User: How does a nanobody grip a surface of strands and loops where charged side chains sit among exposed backbone groups and small nonpolar patches? The target is a cupin type-2 domain-containing protein from Chloroflexota.

Target: MPRKAQIFNIHDLERYDEEPLTNVFLFREEEFWACILYFRPGQVLRRHSHEHEHEVFDVLAGHGTIWLDGEAVQTRPGDVIFVPAGVEHGFENTGDEPWIIRATIHERTYARQALQRAILKRLGKLER

Starting nanobody: EVQLVESGGGLVQAGGSLRLSCAASGFTLKGYLATWYRQAPGKEREWVAAITKKGRTYYADSVKGRFTISRDNSKNTVYLQMNSLKPEDTAVYYCNVKKARDKYGIDDYWGQGTQVTVSS

Advisor: It has to replace the water around polar groups with well-placed partners while covering the nonpolar spots. All structures and outcomes here are computed, with no binding measured in an assay. Numbering runs sequentially along each chain, without an antibody scheme, and the starting nanobody is the initial baseline.

User: In CDR2, K53 packs against target D96 and bonds to it through its backbone. In CDR3, K103 hydrogen-bonds to the backbone of target Q74. Is K53→R with K103→Y beneficial, detrimental or neutral?

Advisor: Detrimental, by prediction. R53 gains a salt bridge to target D96, but binder residues 52 to 54 lose their hydrogen bonds to it. Y103 keeps only the backbone pairing with Q74. The new charge pair probably cannot repay those losses.

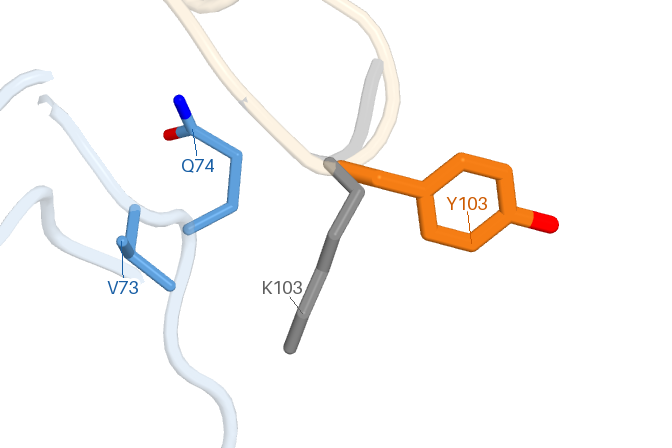
K103→Y beside target V73 and Q74, with the old side chain gray, the new orange and the target blue. Dashes in these pictures mark polar contacts in a single prediction; the discussion ignores those that don't recur across predictions.

User: K54's backbone also bonds to target D96, while Y58 lies against target P41 and P98 and bonds to D96's backbone. Would K54→N with Y58→M help or hurt?

Advisor: Hurt badly, the prediction says, leaving no reliable pose. Methionine lacks tyrosine's ring and hydroxyl, which may matter, though either mutation could be responsible.

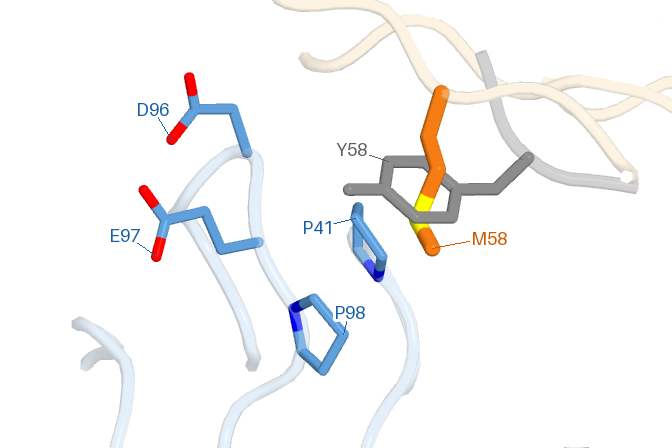
Y58→M near target P41, D96 and P98.

User: CDR2's T52 touches target P41 and hydrogen-bonds to D96. CDR3's D108 sits near the like-charged target E92. Would ordering T52→I with D108→N give me a better binder?

Advisor: No, a far worse one is predicted, with no dependable placement. Removing a repulsion sounds useful, but isoleucine cannot supply threonine's hydrogen bond, plausibly the greater cost.

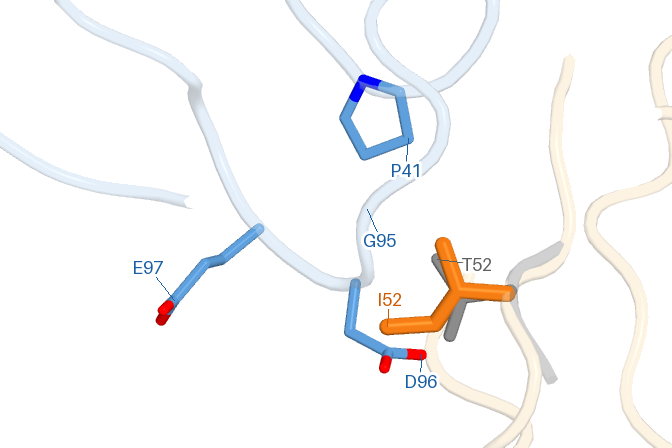
T52→I overlaid on the baseline pose, near target P41 and D96.

User: In CDR3, Y104 rests on target E71 and V73, and I106 on target W67, A72 and T94. How do Y104→M and I106→N look for binding?

Advisor: Very poor; the modelled complex becomes uncertain. Losing an aromatic ring while putting a polar amide against tryptophan probably weakens the packing.

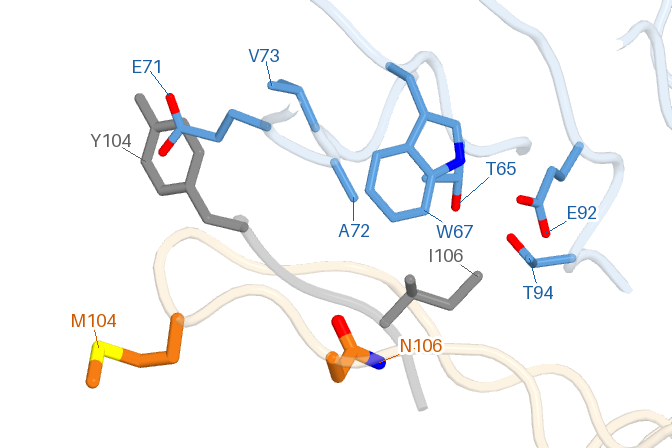
Y104→M and I106→N overlaid on the baseline pose, near target W67, E71 and V73.

User: CDR1's L33 covers target P41 and T94, and CDR3's K98 lies against target E92 and T94. Which label fits L33→T with K98→Y?

Advisor: Strongly detrimental in the prediction, with no trustworthy arrangement. Threonine offers less nonpolar surface, and tyrosine removes a positive charge beside glutamate. Either could explain it.

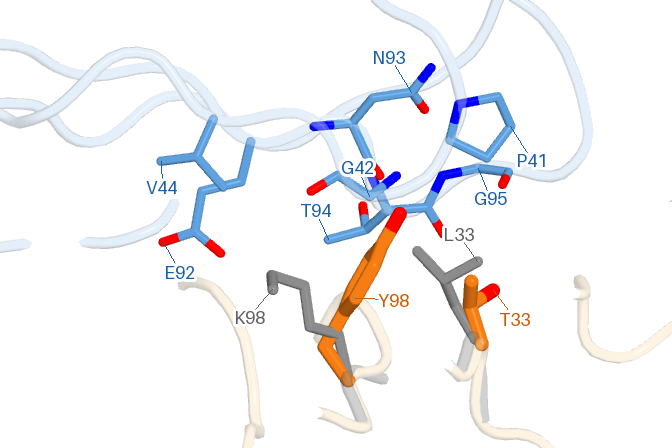
L33→T and K98→Y overlaid on the baseline pose, near target P41, E92 and T94.

User: CDR2's A50 only grazes target P41, and K53 sits on target D96. Does A50→N with K53→A help or hurt?

Advisor: It is predicted to hurt greatly. N50 gains a hydrogen bond to target P41's backbone, and A53 keeps its backbone bond to D96 but loses the packing. Framework Y37 and W47 lose their bonds to the backbone of target G42 and P41. The larger asparagine may disturb its neighbours.

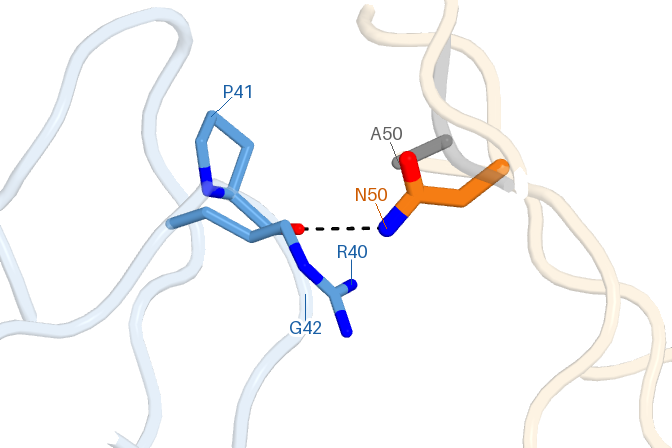
A50→N beside target R40, P41 and G42.

User: CDR3's A100 touches target Q74, and I106 meets target W67, A72 and T94. Would A100→P with I106→L be a better binder to order?

Advisor: Yes, a better one by prediction, and it becomes the baseline. P100 stays against target Q74, while L106 keeps W67 and T94 and trades A72 for T65. Proline may steady the loop and leucine may fit better, but their contributions cannot be separated.

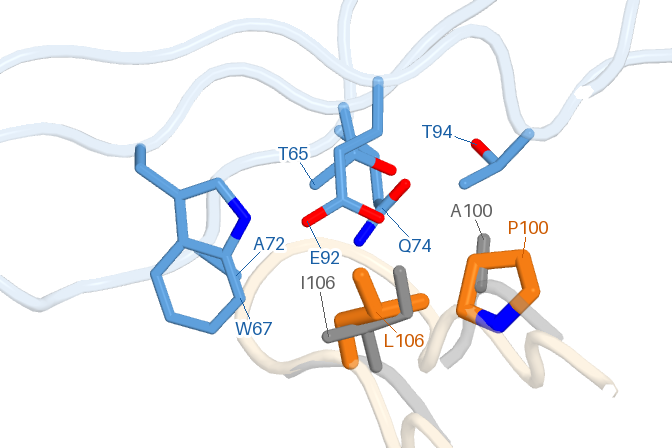
A100→P and I106→L among target T65, W67, Q74 and T94.

User: K54 contacts target D96, and K103 pairs with target Q74's backbone. How does K54→R with K103→I look?

Advisor: Very poor: predicted binding deteriorates and the pose is unresolved. Arginine preserves the charge, so side-chain shape may matter, or isoleucine may unsettle the pairing with Q74.

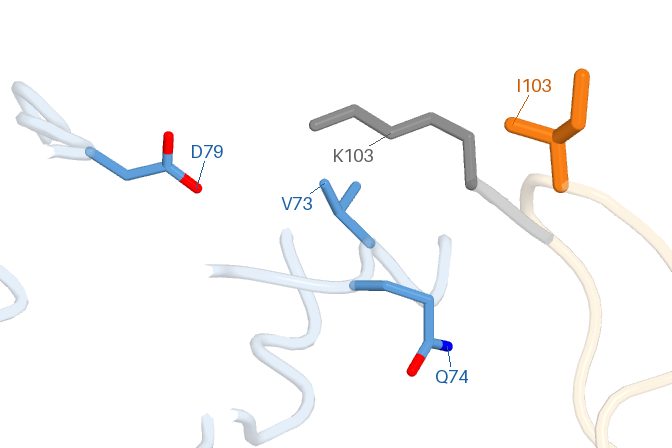
K103→I near target V73, Q74 and D79.

User: T52 bonds to target D96, and P100 leans on target Q74. What label would you give T52→K with P100→N?

Advisor: Heavily detrimental, as computed, without a credible docking. Lysine complements aspartate's charge but may be too long here, and asparagine gives up proline's rigidity.

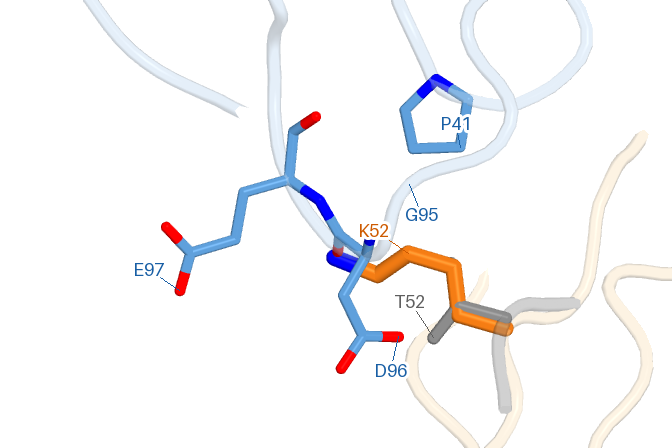
T52→K overlaid on the baseline pose, near target P41 and D96.

User: Y58 now lies against target R40 and P41, still bonding to D96's backbone, and P100 touches target Q74. Would Y58→M with P100→V help or hurt?

Advisor: Hurt severely, with no convincing pose predicted. Both mutants containing M58 fare badly, which suggests tyrosine matters, although neither isolates it.

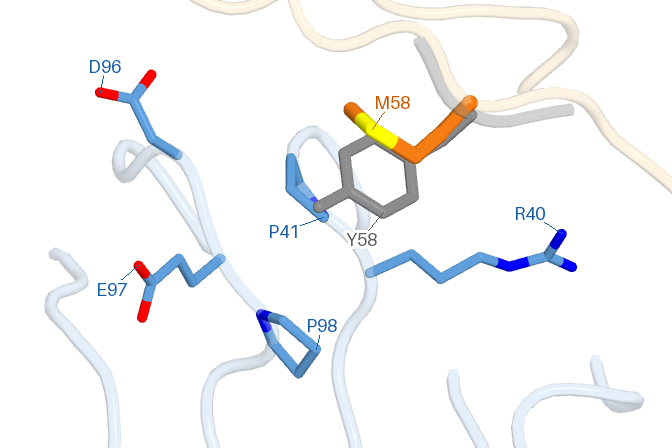
Y58→M near target R40, P41 and D96.

User: CDR3's G105 makes backbone bonds with target A72 and Q74, and T52 sits against target P41 and D96. Should I expect a better binder from T52→R with G105→L?

Advisor: No, a much worse one, which the model cannot place reliably. Arginine may crowd threonine's spot, and leucine may obstruct the close backbone approach that glycine allows.

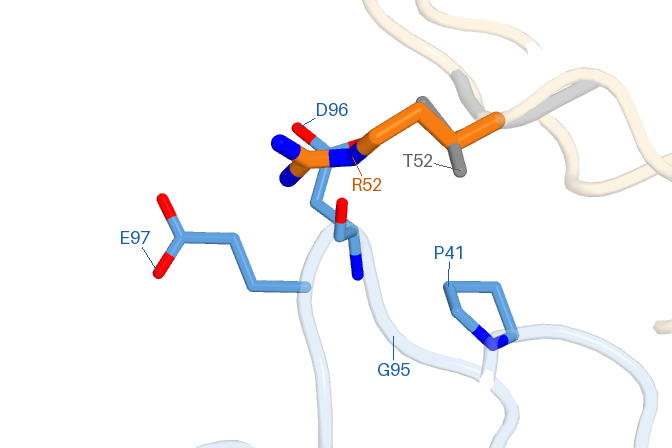
T52→R overlaid on the baseline pose, near target P41 and D96.

User: CDR1's T35 brushes target G42, and CDR2's Y59 bonds through its backbone to target R40. What is the outlook for T35→G with Y59→W?

Advisor: Very poor for predicted binding, with the pose in doubt. The contacts do not explain it, since tryptophan could make the same backbone bond.

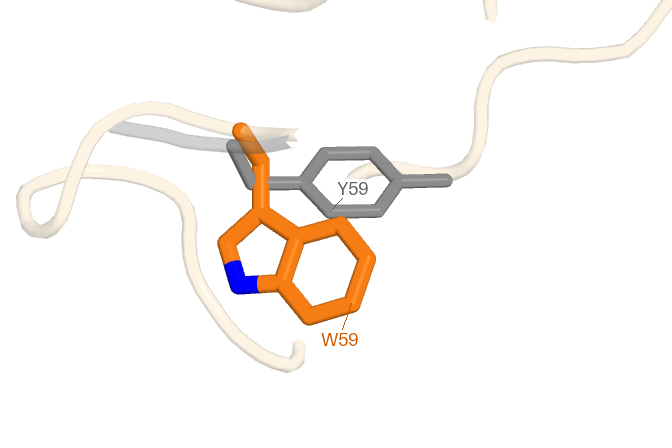
Y59→W overlaid on the baseline pose, with no target residue close enough to draw.

User: P100 meets target Q74, and L106 covers target T65, W67 and T94. Is P100→L with L106→G beneficial, detrimental or neutral?

Advisor: Sharply detrimental in the model, which finds no firm pose. Glycine would uncover the patch around W67, and both mutations probably loosen CDR3.

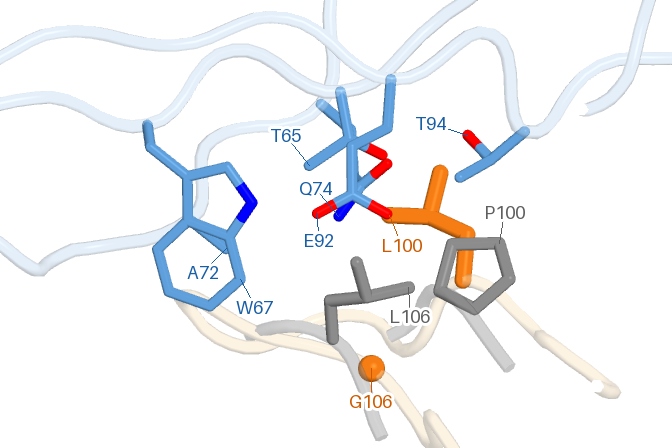
P100→L and L106→G overlaid on the baseline pose, near target W67, Q74 and T94.

User: K54 and Y59 use their backbones to bond to target D96 and R40, respectively. Do K54→W and Y59→H help or hurt?

Advisor: They are predicted to hurt a great deal, leaving the binding mode unclear. Side chains may help position these backbone bonds, and tryptophan also removes a positive charge near D96.

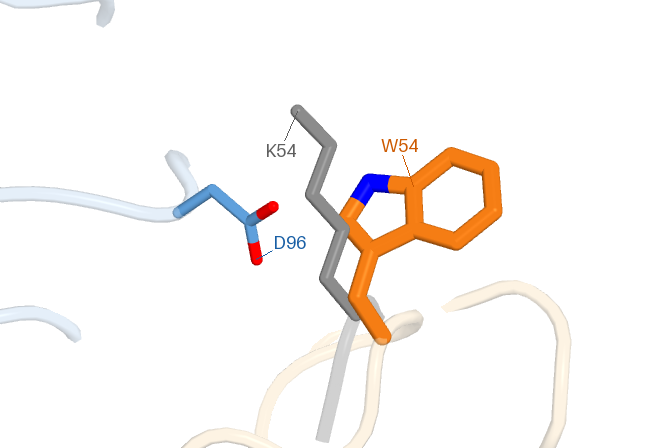
K54→W overlaid on the baseline pose, beside target D96.

User: CDR1's K30 has no lasting target contact, and D108 is close to target E92. Would ordering K30→S with D108→E get me a better binder?

Advisor: Yes, a better binder is predicted, and this mutant becomes the baseline. S30 makes no stable contact either, and E108 remains near the like-charged E92, so these contacts leave the gain unexplained.

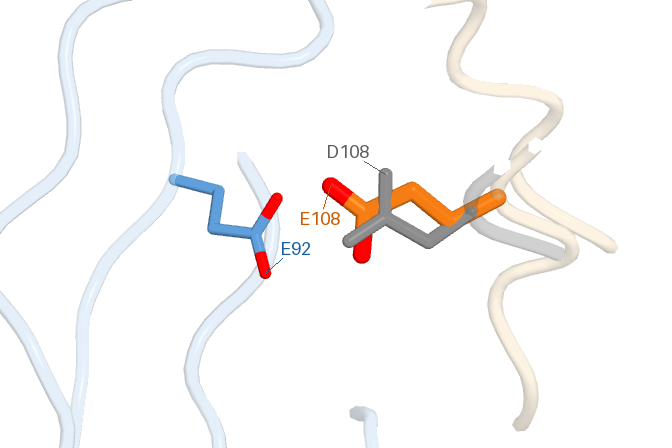
D108→E beside target E92.

User: CDR3's R101 skims target Q74, and K54 rests on target D96. How does K54→R with R101→Y look?

Advisor: Very poor, with much weaker predicted binding and no settled pose. Every mutant replacing K54 fares badly, even with arginine, hinting that charge alone is insufficient. Each carries another mutation, however.

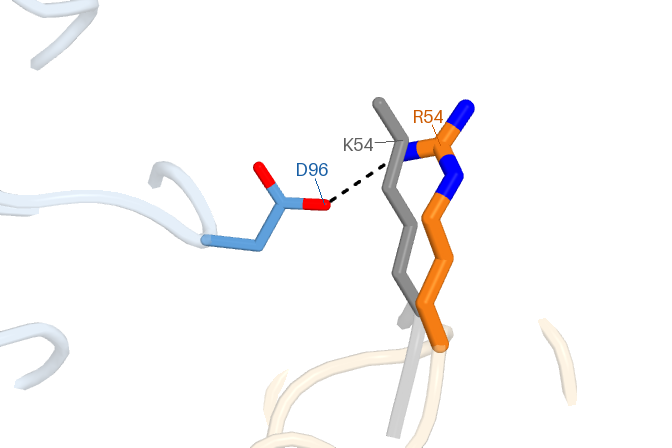
K54→R beside target D96.

User: CDR2's R56 lightly touches target D96 and E97, and CDR3's D102 is marginal to target Q74. Which label suits R56→N with D102→G?

Advisor: Neutral, by prediction, so the baseline stays. N56 adds a hydrogen bond to target D96's backbone and G102 remains peripheral, while binder P100 loses a contact with target T94. The gain and loss may cancel.

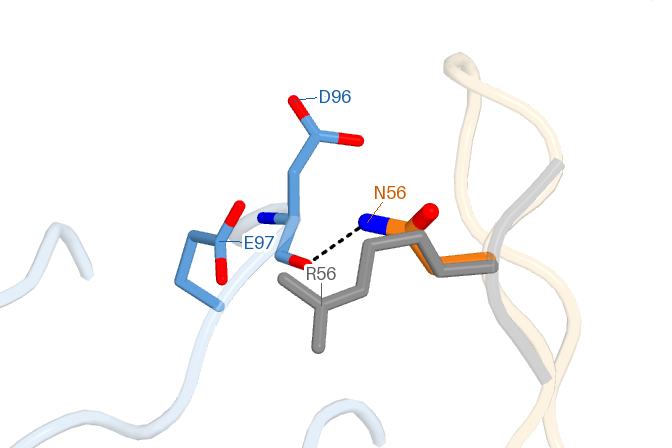
R56→N beside target D96 and E97.

User: Which design comes out best, and what does this target want?

Advisor: The best predicted binder has a confidently modelled interface and carries K30→S, A100→P, I106→L and D108→E.

Its sequence: EVQLVESGGGLVQAGGSLRLSCAASGFTLSGYLATWYRQAPGKEREWVAAITKKGRTYYADSVKGRFTISRDNSKNTVYLQMNSLKPEDTAVYYCNVKKPRDKYGLDEYWGQGTQVTVSS

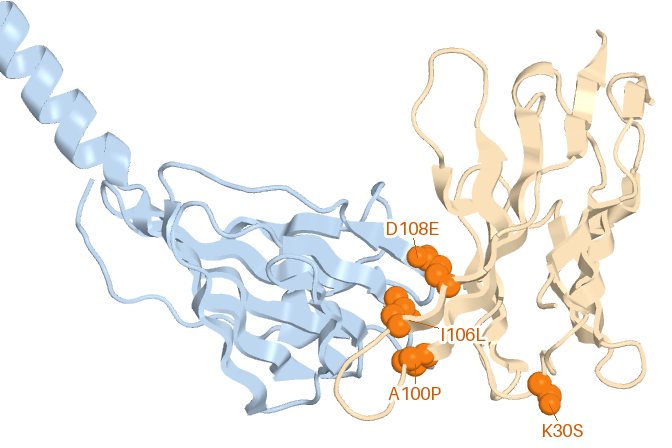
The final complex, with the target pale blue, the binder pale orange and side chains that differ from the start as orange spheres.

Advisor: The predictions favor keeping CDR2 fitted around target D96, with a small hydroxyl at binder position 52, lysines at 53 and 54, and tyrosine at 58. Around target P41 and G42, they favor nonpolar L33, small A50, and the framework aromatics Y37 and W47, which bond to the target's backbone.

In CDR3, they favor backbone pairing from K103 and G105 to target Q74 and A72, aromatic Y104 over target V73, and proline at 100 together with leucine at 106 against target W67. Binder K98 forms a salt bridge with target E92, and a nearby acid at binder 108 is tolerated.

They disfavor bulk at binder positions 52 and 105, polar or absent side chains at 106, and new polar contacts bought at the cost of existing hydrogen bonds. Because every mutant pairs two mutations, each single-position preference remains an inference.